The target is a YrhB family protein from Streptomyces, or possibly one domain of it. Its binding site combines helical surfaces with neighbouring loops, and offers a mix of nonpolar side chains, charged groups and exposed backbone.

Target sequence: MIEESRARELAEEFAKGYSLEMEFAIMPRPPVRRGDIAYFGCQSATFLRTRNWRDMAVGGGPVAVNLVTGECRMLGADEAAEMEL

The starting design is a 70-residue minibinder with three helices and a C-terminal tail: SNETLEEAYKRFLRALKEVIEDGGKDPDIVDEFYEATEDVVSLMYKSKSKEYAKKVEKLLKAEGVSVNLF

Co-folded model of the target and the binder:
Amino acid sequence: MIEESRARELAEEFAKGYSLEMEFAIMPRPPVRRGDIAYFGCQSATFLRTRNWRDMAVGGGPVAVNLVTGECRMLGADEAAEMEL
Amino acid sequence: SNETLEEAYKRFLRALKEVIEDGGKDPDIVDEFYEATEDVVSLMYKSKSKEYAKKVEKLLKAEGVSVNLF
């Protein structure tokens, strides 16, 4: 299985490239693990850097990382809420 | 959290008012706005409330905040 630190790097790379309109970054908090999947919260990279409240992105992520394969995907807010993430 | 959707929405409104009035200068006020926003978004999806989603989206977009509720 992929270690958490490596999974976070994969999630960071995925989030950074996810949207051309807004750069996302992984939040500095532990992931939630459900079986072989780690869920990393993400947010506007600009907000995490500046803490300017208008730079916040609402409804993005988390990023799911498959710890067996390294595959990443972005969850929608409806899916995240249903899973209590 | 034992907070209802209505309670979370009211807390979100207070946090939004405070961050606007403060101008985002106090990090604790910004953090409370962030937390209140996450909480109301989570509860509106768990409740499947399109009404609250529209209210929150309108308020945030009026302030120029990026909203992707999907």
């Amino acid at each position: 299985m992929i270690e958490e630190s490596r999974a976070r790097e994969l999630a960071e790379e995925f989030a950074k490239g996810y949207s051309l309109e807004m750069e996302f970054a992984i939040m500095p908090r532990p992931p939630v693990r459900r079986g072989d999947i780690a869920y990393f919260g993400c947010q506007s990279a600009t907000f995490l850097r500046t803490r300017n409240w208008r730079d916040m992105a609402v409804g993005g992520g988390p990023v799911a990382v498959n710890l067996v394969t390294g595959e990443c995907r972005m969850l929608g807010a409806d899916e995240a809420a249903e899973m209590e993430l | 959290s034992n907070e209802t959707l209505e309670e979370a929405y009211k807390r979100f409104l207070r946090a939004l008012k405070e961050v606007i009035e403060d101008g985002g200068k106090d990090p604790d006020i910004v953090d409370e706005f962030y937390e209140a926003t996450e909480d109301v978004v989570s509860l509106m999806y768990k409740s499947k409330s399109k009404e609250y989603a529209k209210k929150v989206e309108k308020l945030l977009k009026a302030e120029g905040v990026s909203v992707n509720l999907f």

All structures and binding changes here come from computation, and none is measured in the lab. Each variant is compared with the working design, the best one so far. Target residues are marked as such, and all others belong to the binder.

## Variant 1: Y34E

Problem: Y34, in helix 2, rests against target M27 and M56. If the binder carries Y34E, is it predicted to bind more strongly?

Solution: Yes, predicted binding is much stronger. E34 lies against target F47 and forms a salt bridge with target R51, while T37 gains contact with target M56. An acid probably suits the nearby arginine better than an aromatic ring does. This becomes the working design.

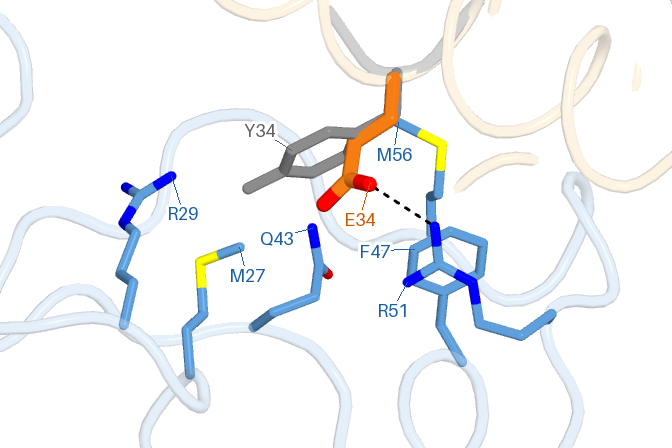
Y34E near target M27, F47, R51 and M56, with the old side chain gray, the new one orange and target residues blue. Dashes in these pictures mark polar contacts in a single prediction; only those that persist from model to model count as bonds in the text.

## Variant 2: S42F+S66F+F70S

Problem: S42, in helix 2, grazes target A81. In the tail, S66 touches target M22 and pairs its backbone with target M56 and V58, while F70 has no lasting contact. Is S42F+S66F+F70S tolerated without loss of predicted affinity?

Solution: Yes, and predicted affinity even improves. F42 covers target A81 and E84, although Y45 loses target A81. F66 keeps the serine's contacts and adds target E21 and A57, while S70 stays unengaged. The rings plausibly bury more surface, but no single mutation can be credited. All three are carried forward.

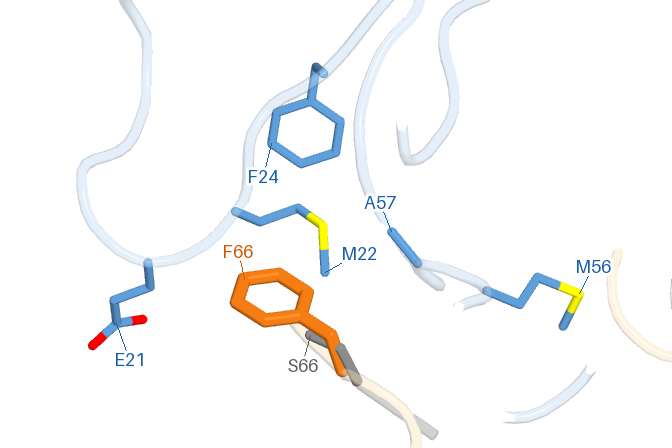
S66F among target E21, M22, F24, M56 and A57.

## Variant 3: L16Q+D31G+L60W

Problem: L16 (helix 1) touches target W53, D31 (helix 2) forms a salt bridge with target R51, and L60 (helix 3) meets target V58. Does L16Q+D31G+L60W make a better or worse binder in the prediction?

Solution: A far worse one, as modelled. Q16 and W60 keep their partners, but G31 loses the bridge, and V65 slips off target R54 and M56. Lost charge pairing, added polarity and extra bulk may all contribute.

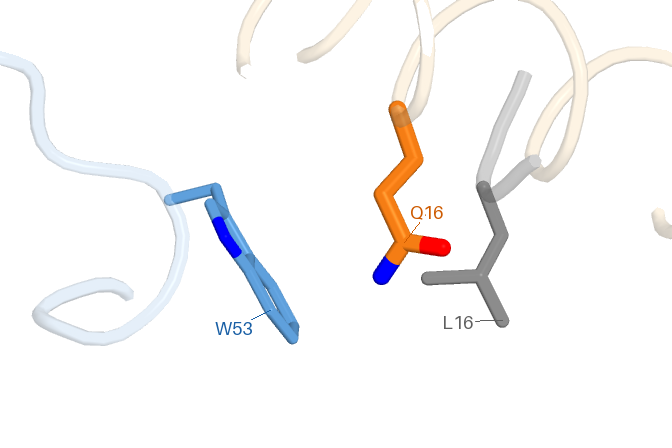
L16Q beside target W53.

## Variant 4: N68L

Problem: N68, in the tail, makes a backbone hydrogen bond with target V58. Is N68L expected to enhance affinity, reduce it or be neutral?

Solution: It is predicted to be neutral. L68 keeps the bond and adds contact with target F24 and G59, to no clear benefit. The backbone may be what matters most here. The working design keeps N68.

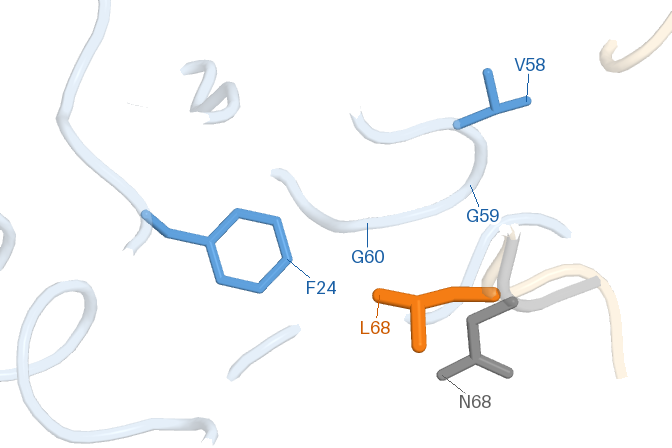
N68L near target F24, V58, G59 and G60.

## Variant 5: L16P

Problem: L16, in helix 1, leans on target W53. Would L16P strengthen predicted binding?

Solution: No, predicted binding weakens sharply. P16 no longer holds contact with the tryptophan. Proline also lacks the amide hydrogen that a helix needs, so it may distort helix 1.

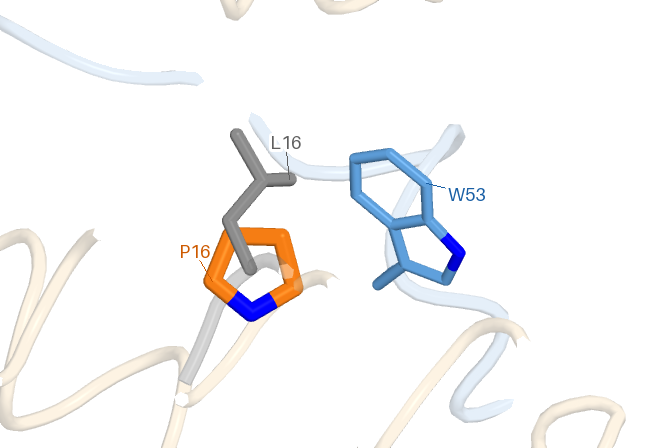
L16P next to target W53.

## Variant 6: G23R+D31Q+F42L

Problem: G23, in a loop, brushes target W53. D31 pairs with target R51, and F42 covers target A81 and E84. Does predicted affinity survive G23R+D31Q+F42L?

Solution: No, some predicted affinity is lost. R23 still only brushes target W53, Q31 gives up the salt bridge, and L42 reaches only target A81. Either the missing charge or the smaller side chain at 42 could be responsible.

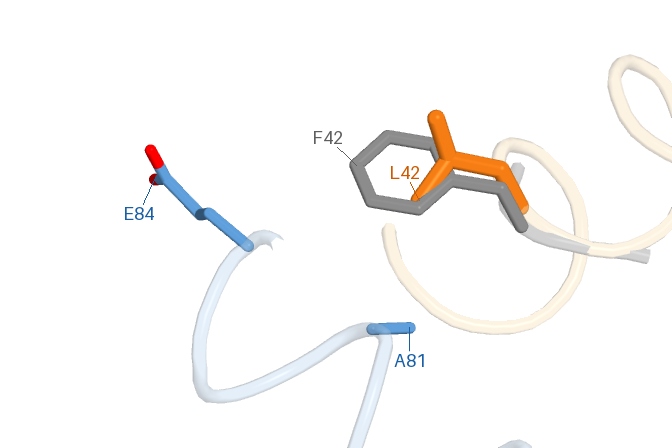
F42L beside target A81 and E84.

## Variant 7: T37L+F42S+N68P

Problem: T37, in helix 2, touches target M56 and V58. F42 lies on target A81 and E84, and N68 bonds to the backbone of target V58. Is T37L+F42S+N68P predicted to give a better or worse binder?

Solution: A much worse predicted binder. L37 loses target M56, and S42 hardly reaches target A81. P68 touches target V58 but loses the hydrogen bond, which proline cannot donate. F66 also leaves target E21 and A57, so the damage seems spread across the interface.

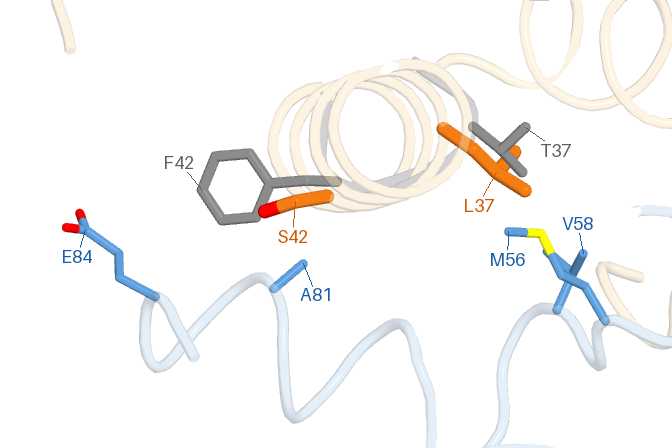
T37L and F42S with target M56, V58, A81 and E84.

## Variant 8: F66P

Problem: F66 contacts target E21, M22 and A57, and its backbone bonds to target M56 and V58. How would you categorise the predicted effect of F66P on affinity?

Solution: Affinity-reducing, as computed. P66 retains only target M22. Its backbone bonds disappear, as does the one from N68 to target V58. Proline probably disrupts the tail's strand-like pairing, besides removing the aromatic surface.

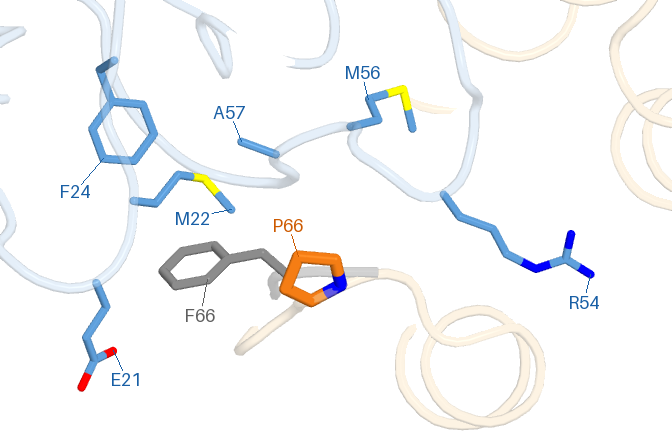
F66P near target E21, M22, M56 and A57.

## Variant 9: V30S+F33N+L69Q

Problem: In helix 2, V30 meets target F47, and F33 meets target W53 and M56. L69, in the tail, skims target V58 and G59. With V30S+F33N+L69Q, is binding expected to get stronger?

Solution: No, it is predicted to be far weaker. The binder cannot be placed reliably, so its new contacts are unknown. Replacing nonpolar side chains with polar ones likely undermines hydrophobic packing.

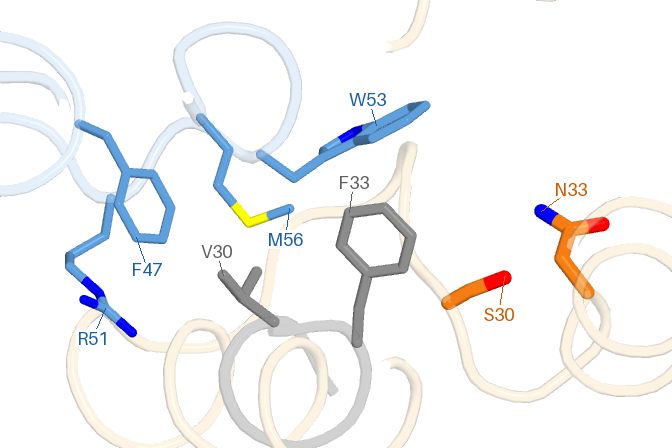
V30S and F33N, overlaid on the working design's pose, with target F47, R51, W53 and M56.

## Variant 10: E38Q

Problem: E38, in helix 2, has only a glancing contact with target R29. Is E38Q tolerated without loss of predicted affinity?

Solution: Yes, predicted affinity is essentially unchanged. Q38 has no persistent partner, suggesting that the original charge contributes little. The working design keeps E38.

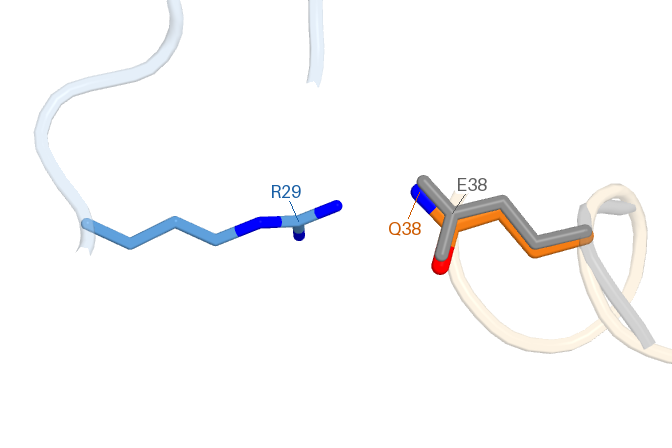
E38Q near target R29.

## Variant 11: G23V+F66W+N68I

Problem: G23 grazes target W53. F66 touches target E21, M22 and A57, and both F66 and N68 pair with the target backbone. Does G23V+F66W+N68I model as a better or worse binder?

Solution: It models as a far worse binder. V23 loses the faint contact, but W66 keeps the same partners, and I68 keeps its bond while adding target F24. These contacts do not explain the drop. One possibility is that the loop at 23 needs glycine's flexibility.

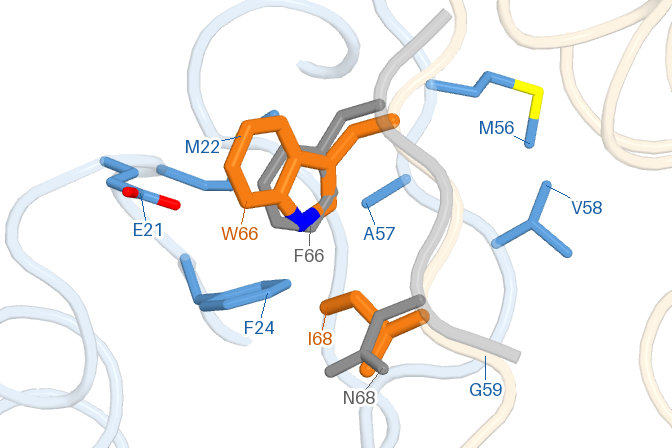
F66W and N68I with target E21, M22, F24, A57 and V58.

## Variant 12: V30A

Problem: V30, in helix 2, sits against target F47. Is V30A predicted to be affinity-enhancing, affinity-reducing or neutral?

Solution: Affinity-reducing in the prediction. A30 leaves target F47 and just skims target R51, and E34 loses its salt bridge to that arginine. Valine's nonpolar bulk may help seat the helix so that the charges meet.

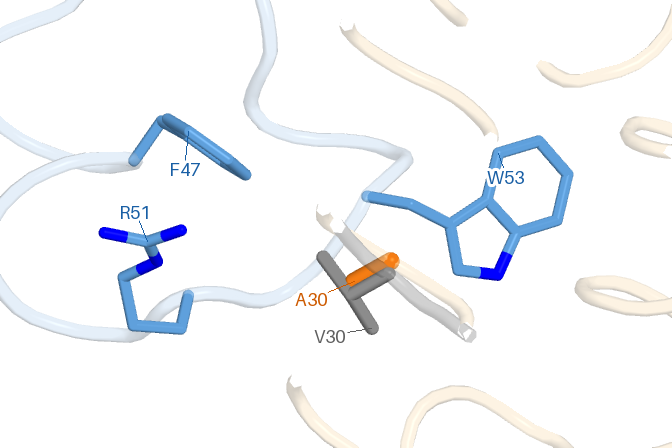
V30A near target F47, R51 and W53.

## Variant 13: Y45L+L60M+E63D

Problem: Y45, in helix 2, rests on target A77 and D78. In helix 3, L60 touches target V58, while E63 touches target W53 and forms a salt bridge and a hydrogen bond with target R54, the latter involving backbone. Would Y45L+L60M+E63D strengthen predicted binding?

Solution: No, predicted binding falls steeply. L45 keeps its partners and adds target A81, but M60 disengages, and D63 loses target R54 and scarcely reaches target W53. A loosened helix 3 is a plausible cause, though the mutations are not separated.

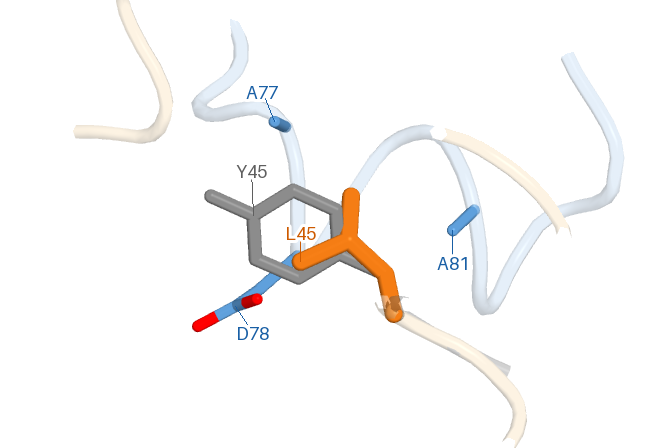
Y45L beside target A77, D78 and A81.

## Variant 14: V30S

Problem: V30 lies against the ring of target F47. Is V30S alone tolerated without loss of predicted affinity?

Solution: No, the predicted loss is large, and no reliable binding arrangement emerges. This mutation could by itself account for variant 9. Alanine is too small and serine is both small and polar, which would explain why serine fares worse beside an aromatic ring.

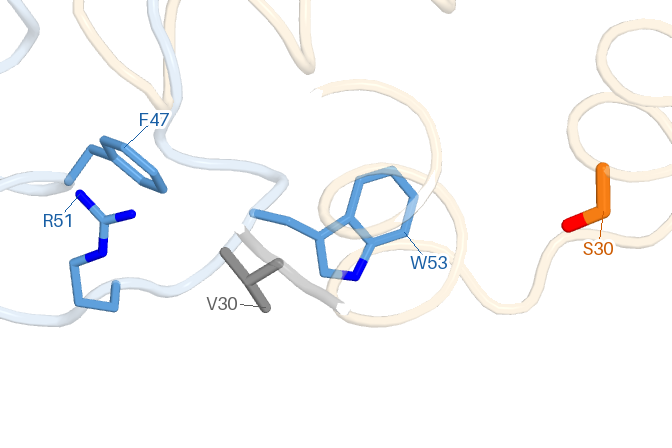
V30S, overlaid on the working design's pose, with target F47, R51 and W53.

## Variant 15: E34K

Problem: E34 touches target F47 and M56 and forms a salt bridge with target R51. Is the binder expected to be better or worse with E34K?

Solution: Worse, according to the prediction. K34 preserves the packing, but neither it nor D31 bridges to target R51, and T37 loses target M56. Glutamate outperforms both tyrosine and lysine, which points to negative charge as its advantage.

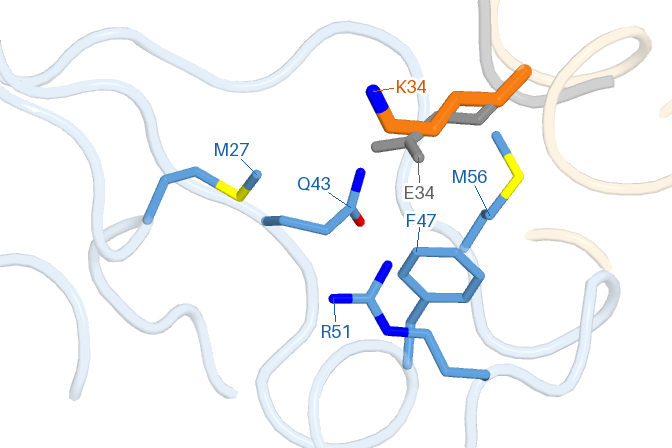
E34K near target F47, R51 and M56.

## Variant 16: I20L

Problem: I20, in helix 1, contacts target W53. Which way, if any, does I20L move predicted affinity?

Solution: Neither way, as it is predicted to be neutral. L20 also contacts the tryptophan, so a nonpolar side chain of this size seems sufficient with either branching. The working design keeps I20.

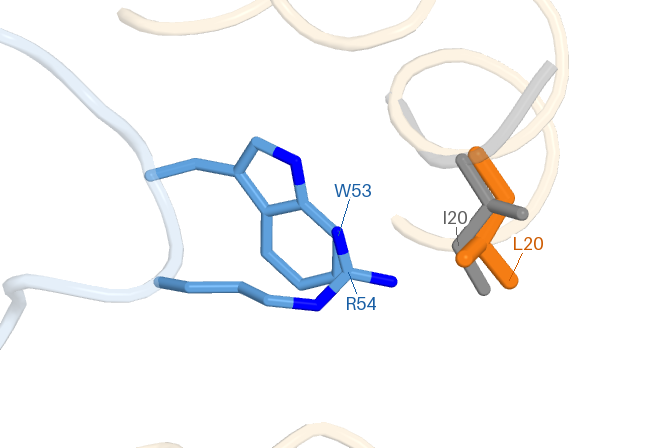
I20L beside target W53 and R54.

## Variant 17: Y45M

Problem: Y45, in helix 2, lies on target A77 and D78. If the binder carries Y45M, does predicted binding get stronger?

Solution: Yes, predicted binding strengthens. M45 has the same partners, but K48 gains a salt bridge with target E82 and L69 reaches target A77, while F66 loses target E21. The slimmer, flexible methionine may let its neighbours settle closer. Y45M joins the working design.

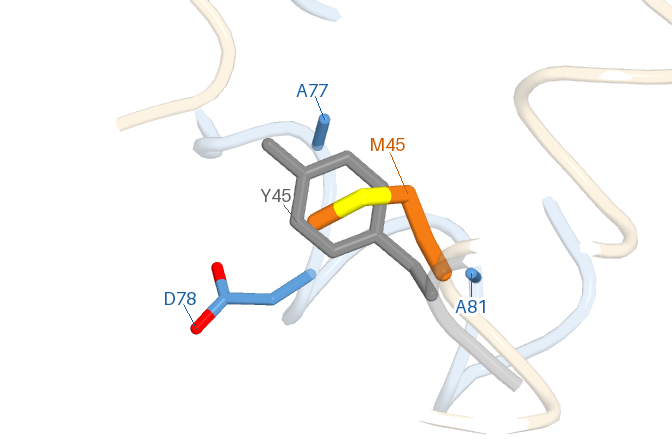
Y45M with target A77, D78 and A81.

## Variant 18: E63T

Problem: E63, in helix 3, touches target W53 and holds target R54 through a salt bridge and a backbone hydrogen bond. Is E63T tolerated without loss of predicted affinity?

Solution: Yes, predicted affinity stays about the same. T63 loses the salt bridge but keeps the packing and the hydrogen bond, which aspartate largely gives up in variant 13. Those interactions may matter more than charge. The working design keeps E63.

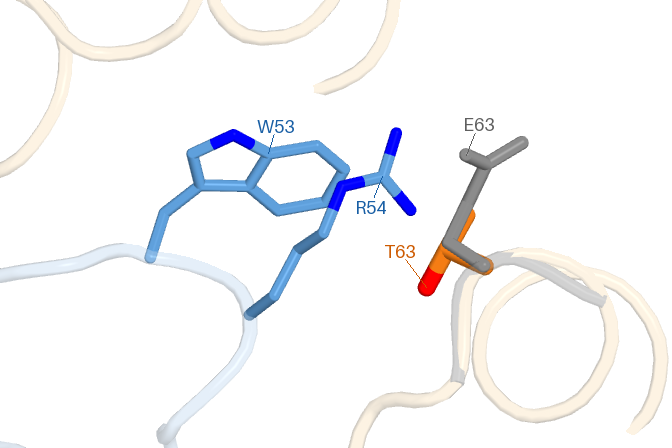
E63T near target W53 and R54.

## The resulting design

The best design is variant 17, which carries Y34E+S42F+Y45M+S66F+F70S. It is predicted to bind far better than the starting design, with a confidently modelled interface.

Its sequence: SNETLEEAYKRFLRALKEVIEDGGKDPDIVDEFEEATEDVVFLMMKSKSKEYAKKVEKLLKAEGVFVNLS

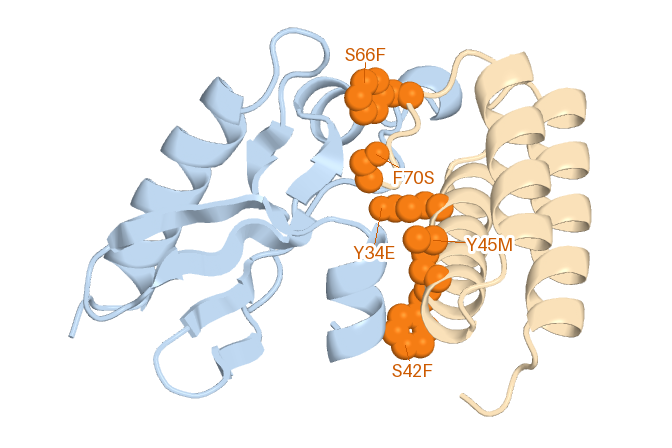
The final complex, with the target pale blue, the binder pale orange and side chains that differ from the start as orange spheres.

## What this target wants

The predictions favor nonpolar cover for target F47, W53, M56 and V58, supplied by L16, V19, I20, V30, F33, T37, L60 and V65. Position 30 does best with valine's bulk, while position 20 accepts leucine too. Beside this patch, target R51 favors acidic partners, most clearly glutamate at 34 and possibly aspartate at 31. The charges at 38 and 63 appear dispensable.

Against the target helix bearing A77 and A81, the predictions favor methionine over tyrosine at 45. Phenylalanines at 42 and 66 belong to the best design, although their benefit is seen only in combination. In the tail, positions 66 and 68 should remain able to pair with the backbone around target V58.

The predictions argue against proline at 16 or 66, and probably at 68, against a small or polar residue at 30, and against a positive charge at 34. Replacing G23 also calls for caution, though it is never tested alone.